Side-chain requirements for a minibinder against an IS200-like transposase domain

The target, a bacterial Transposase IS200-like domain-containing protein, poses a problem of mixed chemistry. Its largely helical site sets aromatic and aliphatic side chains among amides and carboxylates, so a binder must cover nonpolar surface while leaving polar groups either paired or in water. The binder considered here has 73 residues and approaches the site with two helices.

Target sequence: MAQRQNTISANYYYHVFNRGIDRRIIFQEEEDLKYFLDRMRDFNNTQTVGGIFRQNLPLNQKLRSPASQLVSVVAYCLLPNHFHLILKSNTNDGIAKFMQRLCTGYVKFFNNKYRRSGALFQGRFKANQIEGHEALPFLSVYINLNYRHHRINPQENLIKSSFFGYLNEYDDILDIDEVKKITKEIDSYKEYAYQQSDYFTENKDYIKNMDED

Starting binder sequence: HLSMKKQVLLGRIGLTKYLIKQFQNYLDDAIRDDINNGYESDASRKDKAMFRTIIKLLKAKLAVIWKQFKAAP

Predicted complex (target, then binder):
Amino acid sequence: MAQRQNTISANYYYHVFNRGIDRRIIFQEEEDLKYFLDRMRDFNNTQTVGGIFRQNLPLNQKLRSPASQLVSVVAYCLLPNHFHLILKSNTNDGIAKFMQRLCTGYVKFFNNKYRRSGALFQGRFKANQIEGHEALPFLSVYINLNYRHHRINPQENLIKSSFFGYLNEYDDILDIDEVKKITKEIDSYKEYAYQQSDYFTENKDYIKNMDED
Amino acid sequence: HLSMKKQVLLGRIGLTKYLIKQFQNYLDDAIRDDINNGYESDASRKDKAMFRTIIKLLKAKLAVIWKQFKAAP
């Protein structure tokens, strides 16, 4: 597929996503979601994973240090067969390293647990640079409420999103300082998010291109 | 400090600009591919026409949202 390649650069925001091969369910049980979320926290480190565990420091303290993080996680949504993230790369290769660790680790876990081999995801992750600071709050709503736009019932399906992290200004995975920065000019994120839902419906055909190359 | 209505509309302006950029990139890629191939297929011509149409519609939508933004309290 011929497409312009955007070089991933430090200090820019990216919409990062992937999905299961042939729309496969990639999160079958609560343990699967928890594993993926825990790895998003644990693998976000400039040091190798082995090096982190050999140090005599609390893991969460070491991984949450801004100087040690590969990326800032700004938003996430995990759905049965795909995921969406907003990431800020803290180094030029931060997103690539983070996503490689995360996806490789999850594929190993999933294949071992479900006794399969081979690819789990539909190729390499996709990353689109988010230009313009006014797009970030809207795209955070798209990610945080993605299950509503896909009409997925969260009481009947396995989903996780950073929406309550935005409302409560606390989440073990989010970079809360970045969340505060991108929502700085929004009085009530909850009201803002629900008012944007009508716009998603009106523009769904154009918005779907955010999930494709 | 912007009102909630203006905050919502500003977000929509931002998304619409983002979509215009994405379709301009698709159009540029199609143009570059035709140059590299040395000819324009029927499929390529139809794709470029579609991208140009979508960009025009999105720019018109952007102008409407700006009018709504300026009129909001």
């Amino acid at each position: 597929m011929a497409q312009r390649q955007n070089t991933i650069s430090a200090n820019y925001y990216y919409h990062v996503f992937n999905r299961g091969i042939d729309r496969r369910i990639i999160f079958q049980e609560e343990e699967d979601l928890k594993y993926f979320l825990d790895r998003m926290r644990d693998f976000n480190n400039t040091q190798t994973v082995g090096g982190i565990f050999r140090q005599n420091l609390p893991l969460n303290q070491k991984l949450r240090s801004p100087a040690s993080q590969l990326v800032s996680v700004v938003a996430y949504c995990l759905l049965p067969n795909h995921f969406h993230l907003i990431l800020k790369s803290n180094t030029n290769d931060g997103i690539a390293k983070f996503m490689q660790r995360l996806c490789t680790g999850y594929v190993k876990f999933f294949n071992n647990k479900y006794r399969r081999s081979g690819a789990l995801f539909q190729g390499r992750f996709k990353a689109n640079q988010i230009e313009g600071h006014e797009a970030l709050p809207f795209l955070s709503v798209y990610i945080n409420l993605n299950y509503r736009h896909h009409r997925i019932n969260p009481q009947e399906n396995l989903i996780k999103s950073s929406f309550f992290g935005y409302l409560n200004e606390y989440d073990d995975i989010l970079d809360i300082d970045e969340v505060k920065k991108i929502t700085k000019e929004i009085d009530s994120y909850k009201e803002y998010a629900y008012q944007q839902s009508d716009y998603f419906t009106e523009n769904k055909d154009y918005i779907k291109n955010m999930d494709e190359d | 400090h912007l009102s909630m209505k203006k905050q919502v509309l500003l977000g929509r302006i931002g998304l619409t600009k983002y979509l215009i950029k994405q379709f301009q990139n698709y159009l540029d890629d199609a143009i570059r591919d035709d140059i590299n191939n040395g000819y324009e297929s029927d499929a390529s011509r139809k794709d470029k026409a579609m991208f140009r149409t979508i960009i025009k519609l999105l720019k018109a939508k952007l102008a409407v949202i700006w009018k709504q933004f300026k009129a909001a309290p």

All structures and binding outcomes are computed predictions, and none has been measured. Mutations always refer to the binder, and each mutant is compared with the parent sequence, the best design up to that point.

1. G11→M is predicted to bind worse, and the parent sequence stands. The glycine, in helix 1, lies just within reach of target E134, F138, Y192 and Q196. The methionine mutant cannot be placed reliably on the target, so the cause is uncertain, but a long side chain may not fit where the helix approaches so closely.

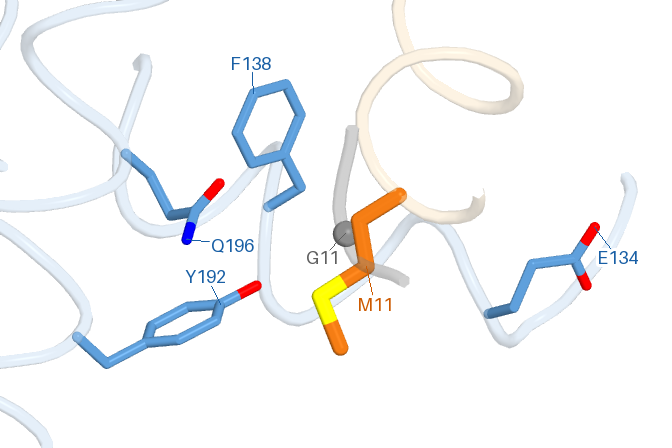
G11→M near target E134, F138, Y192 and Q196, with the old side chain in gray, the new one in orange and target residues in blue. Only one of the repeated predictions is pictured each time, with dashes for its possible hydrogen bonds; a bond that most other predictions lack is treated as absent in the text.

2. L15→N is expected to hurt binding and is discarded. Leucine in helix 1 rests against a hydrophobic patch formed by target F138, Y199, I207 and M210. The mutant yields no dependable bound structure, though a polar amide would plausibly lose its hydration here and gain little in return.

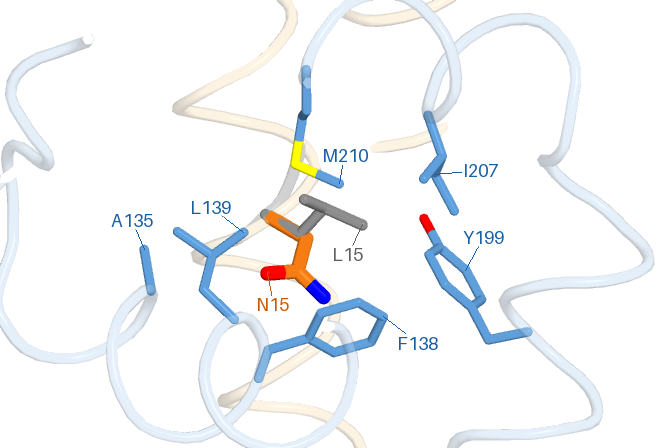
L15→N, overlaid on the parent's pose, with target A135, F138, L139, Y199, I207 and M210.

3. G11→I scores below the parent sequence, so glycine stays. As with methionine, the bound arrangement is uncertain. That both a flexible and a branched hydrophobic residue fare poorly suggests a shortage of room beside target F138 and Y192.

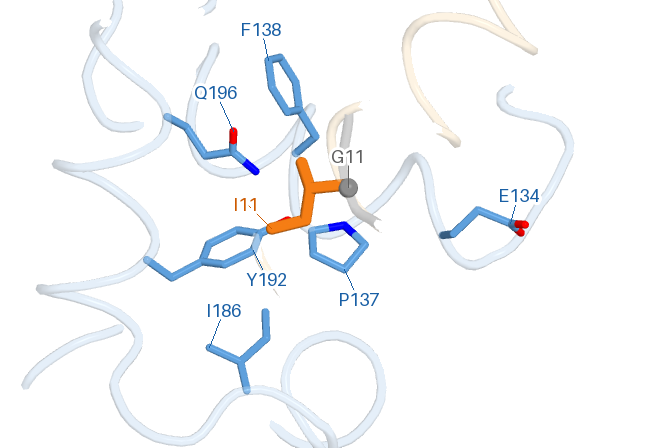
G11→I, overlaid on the parent's pose, with target E134, P137, F138, I186, Y192 and Q196.

4. Y26→K is predicted to bind far better and becomes the parent sequence. The helix 1 tyrosine lay against target D213, whereas lysine only grazes N209, M210, E212 and D213. Binder Q22 now meets target M210 and binder F23 meets Y206, while binder L15 loses target I207. A cation should suit this acidic stretch, but removing the bulky ring may itself let neighbouring residues settle.

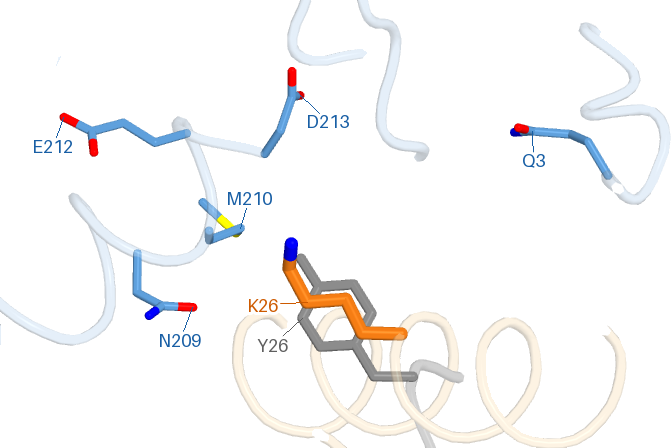
Y26→K beside target N209, M210, E212 and D213.

5. K26→I/I65→V scores about level with the parent sequence and is not retained. Isoleucine at 26 makes no lasting target contact, and valine at 65, in helix 2, still touches target Y199. Binder Q7 loses its hydrogen bonding to target D187, while binder H1 and Y18 gain bonds to E185 and N128, respectively. Unless the mutations offset each other, the earlier gain probably owes more to removing tyrosine than to adding charge.

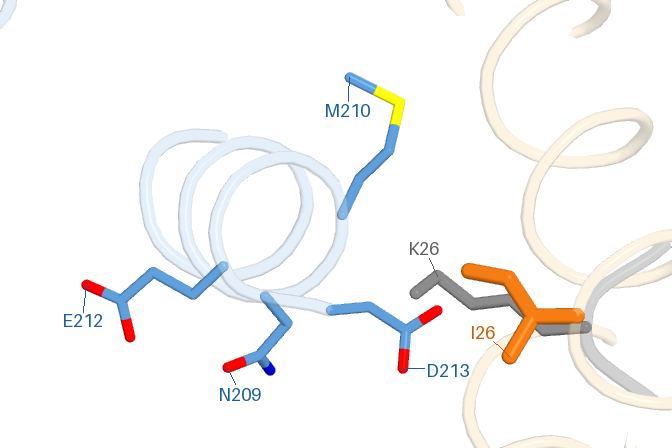
K26→I beside target N209, M210, E212 and D213.

6. L15→F is predicted to improve binding and is carried forward. In the parent, leucine contacts target F138 and Y199; phenylalanine keeps these and also reaches L139 and I207. Binder F23 adds contact with target M210. Taken with the asparagine mutant, this suggests a hydrophobic pocket that the larger ring fills more completely.

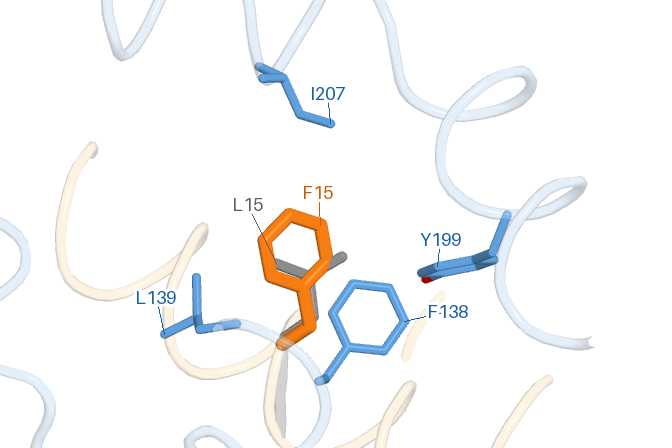
L15→F among target F138, L139, Y199 and I207.

7. K17→Q leaves predicted binding essentially unchanged, and lysine is kept. Its salt bridge from helix 1 to target E134 disappears, and glutamine finds no stable partner. The ion pair may contribute little, as is common where water competes for both charges.

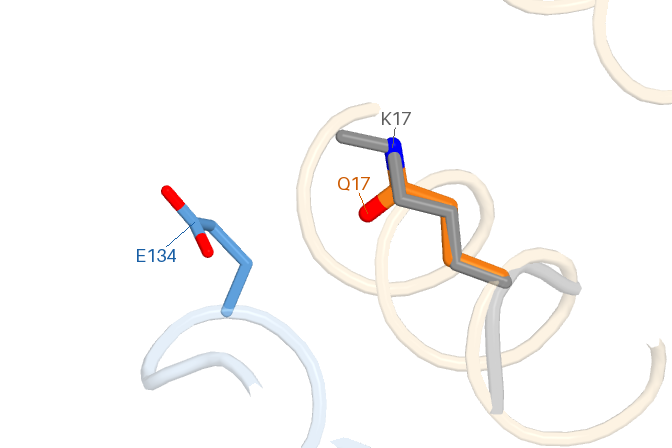
K17→Q next to target E134.

8. Y18→I is predicted to bind far worse and is dropped. This helix 1 tyrosine hydrogen-bonds to target H15 and N128 and lies against N128, I130, L139 and M210. Isoleucine merely brushes I130, E131, A135 and L139, and binder Q7 and K17 lose their polar links to target D187 and E134. The short, branched side chain apparently replaces neither the ring's reach nor its hydroxyl.

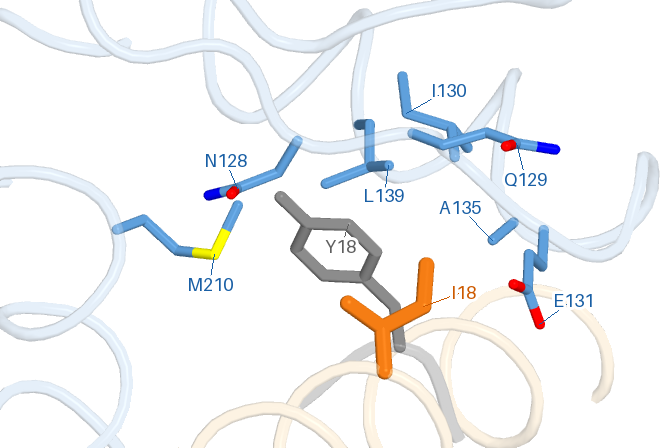
Y18→I with target N128, I130, E131, A135, L139 and M210.

9. L10→Q scores about the same as the parent sequence, which is unchanged. Either side chain leans from helix 1 onto target E134, so this contact does not seem to require a hydrophobic residue. The salt bridge from binder K17 is again lost without evident cost.

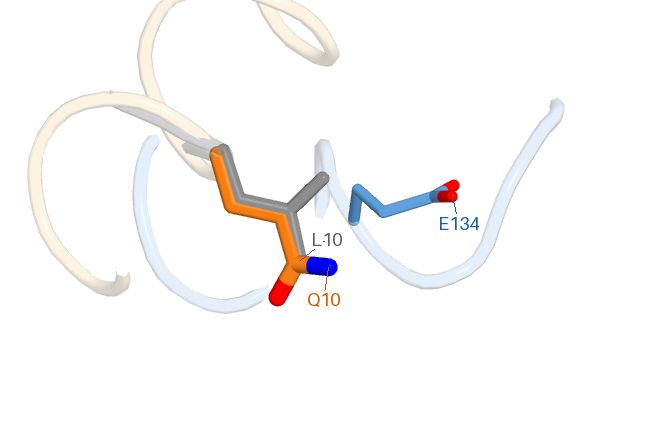
L10→Q next to target E134.

10. D47→R/I54→F is expected to help binding, and both helix 2 mutations enter the parent sequence. Aspartate had no persistent contact, and arginine only skims target D213. Phenylalanine retains isoleucine's contact with target Y206 and extends to N209. Elsewhere, binder L19 gains Y206, binder M4 gains D187, and binder K26 hydrogen-bonds to the M210 backbone. Broader aromatic packing and a more favourable charge near the target's acidic end are both plausible causes, but neither mutation is tested alone.

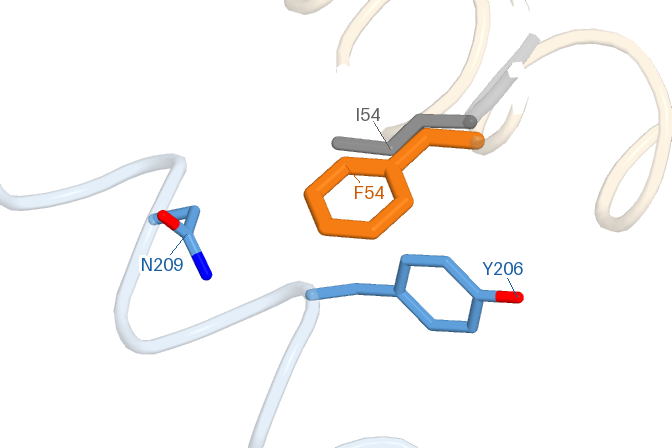
I54→F beside target Y206 and N209.

11. A30→L/A60→E has no appreciable effect on predicted binding and is not adopted. Position 30 in helix 1 and position 60 in helix 2 make no sustained target contact before or after, which probably explains their tolerance of added bulk and charge.

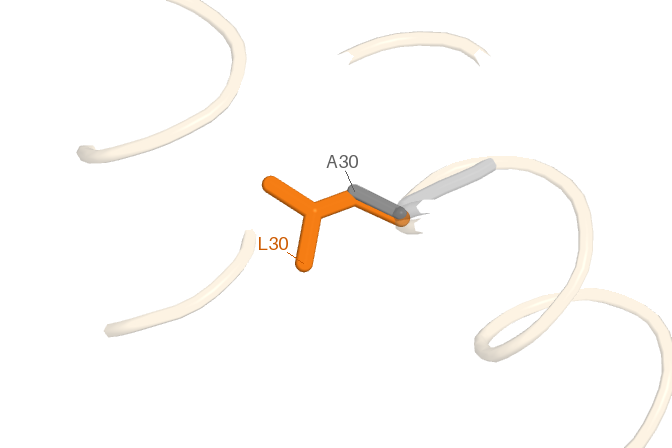
A30→L, with no target residue close enough to be drawn.

12. H1→R/N25→D scores on a par with the parent sequence, which stands. At the binder's amino terminus, histidine hydrogen-bonds to target D187. Arginine forms a salt bridge there, touches E185 and bonds to the K184 backbone, although binder M4 loses D187. Position 25 in helix 1 stays clear of the target. The new interactions may be too exposed or mobile to add much.

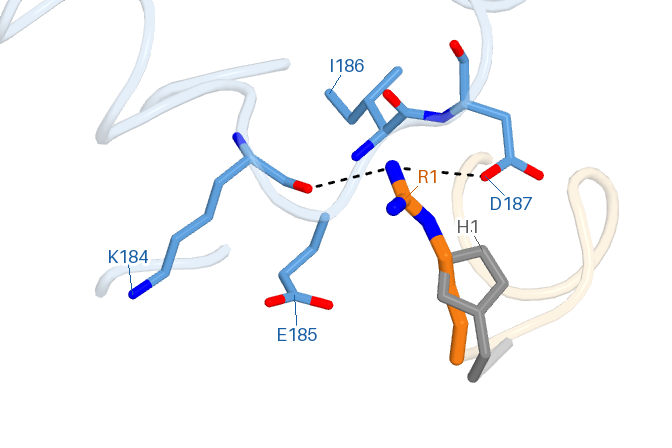
H1→R near target K184, E185, I186 and D187.

13. F23→M is predicted to bind about equally well, and phenylalanine remains. Methionine preserves this helix 1 position's contacts with target N209 and M210 but gives up Y206, and binder K26 loses its bond to the M210 backbone. A flexible nonpolar side chain seems sufficient here.

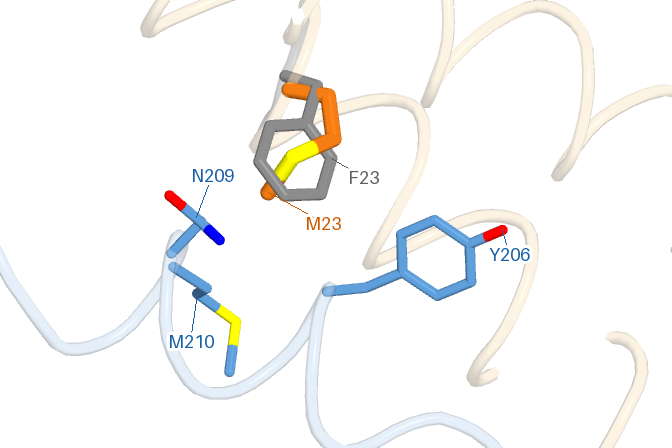
F23→M with target Y206, N209 and M210.

14. L58→N/I65→L is expected neither to help nor to hurt and is set aside. Asparagine meets target Y206 as leucine did, while position 65 nearly loses Y199. Binder T16 no longer hydrogen-bonds to Y199, and binder F15 gains target N203. These helix 2 positions appear tolerant, although compensation between them cannot be excluded.

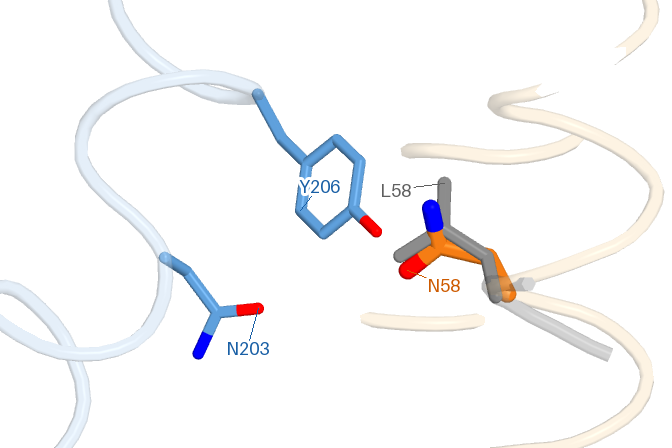
L58→N beside target N203 and Y206.

15. Y18→M is predicted to impair binding, so tyrosine is retained. Methionine keeps contact with target I130 but loses N128, L139, M210 and the hydrogen bond to H15. Among other shifts, binder F15 exchanges target Y199 for M210. As with isoleucine, hydrophobicity alone appears insufficient, though neither mutant separates the role of the ring from that of the hydroxyl.

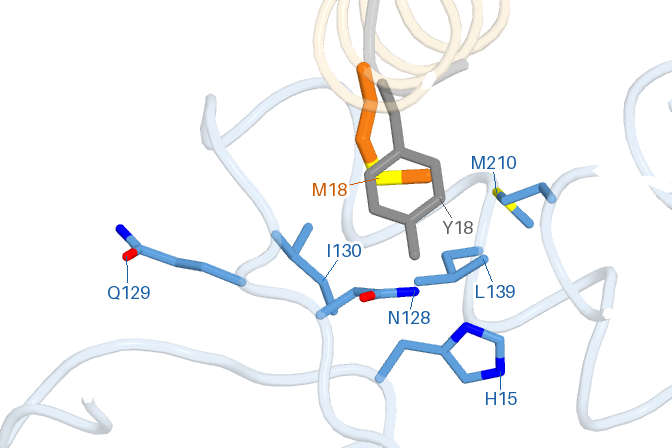
Y18→M among target H15, N128, I130, L139 and M210.

16. R12→T/L19→S scores below the parent sequence and is not kept. Arginine stretches from helix 1 across target F138 and Y199 and hydrogen-bonds to Q196 and the Q195 backbone; threonine retains only Y199. Serine at 19 still touches Y206 but lacks leucine's contact with M210. Binder F15 gains contacts, while binder H1 and M4 lose some. Both shorter residues probably cover the site less well, and the loss cannot be assigned to either alone.

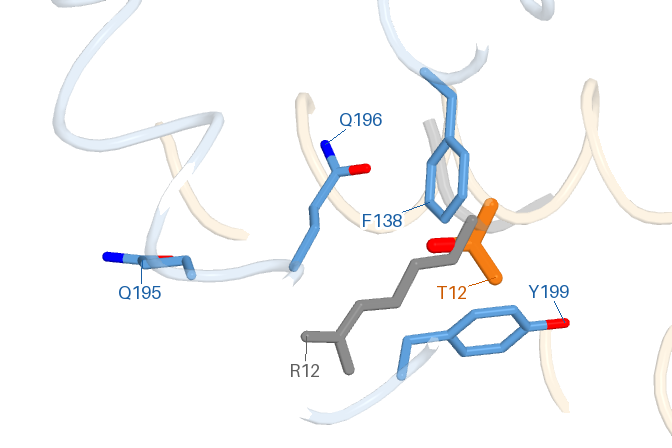
R12→T with target F138, Q195, Q196 and Y199.

The best design overall is mutant 10, which carries L15→F/Y26→K/D47→R/I54→F. It is predicted to bind far better than the starting design, and its interface is modelled with confidence.

Final binder sequence: HLSMKKQVLLGRIGFTKYLIKQFQNKLDDAIRDDINNGYESDASRKRKAMFRTFIKLLKAKLAVIWKQFKAAP

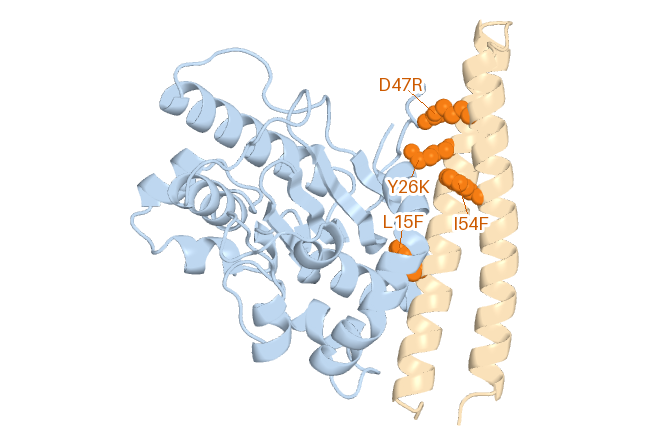
The whole final complex, with the target in pale blue, the binder in pale orange and side chains that differ from the start as orange spheres.

The predictions favour an interface carried mainly by binder helix 1. Position 15 is best served by a large hydrophobic ring against target F138, L139, Y199 and I207. Position 18 favours tyrosine, which combines packing around target I130 with a hydrogen bond to H15, and position 11 favours glycine. Binder R12 and L19, tested only together, support long side chains that reach target Q196 and M210. On helix 2, phenylalanine at 54, against target Y206 and N209, is favoured jointly with arginine at 47. Binder positions 1, 10, 17, 23, 58 and 65 appear more permissive.

The same predictions argue against bulk at 11, a small polar residue at 15, a non-aromatic replacement at 18, and shortening 12 and 19 together. They also disfavour tyrosine at 26, beside the target's acidic end, where lysine and probably isoleucine are better accommodated.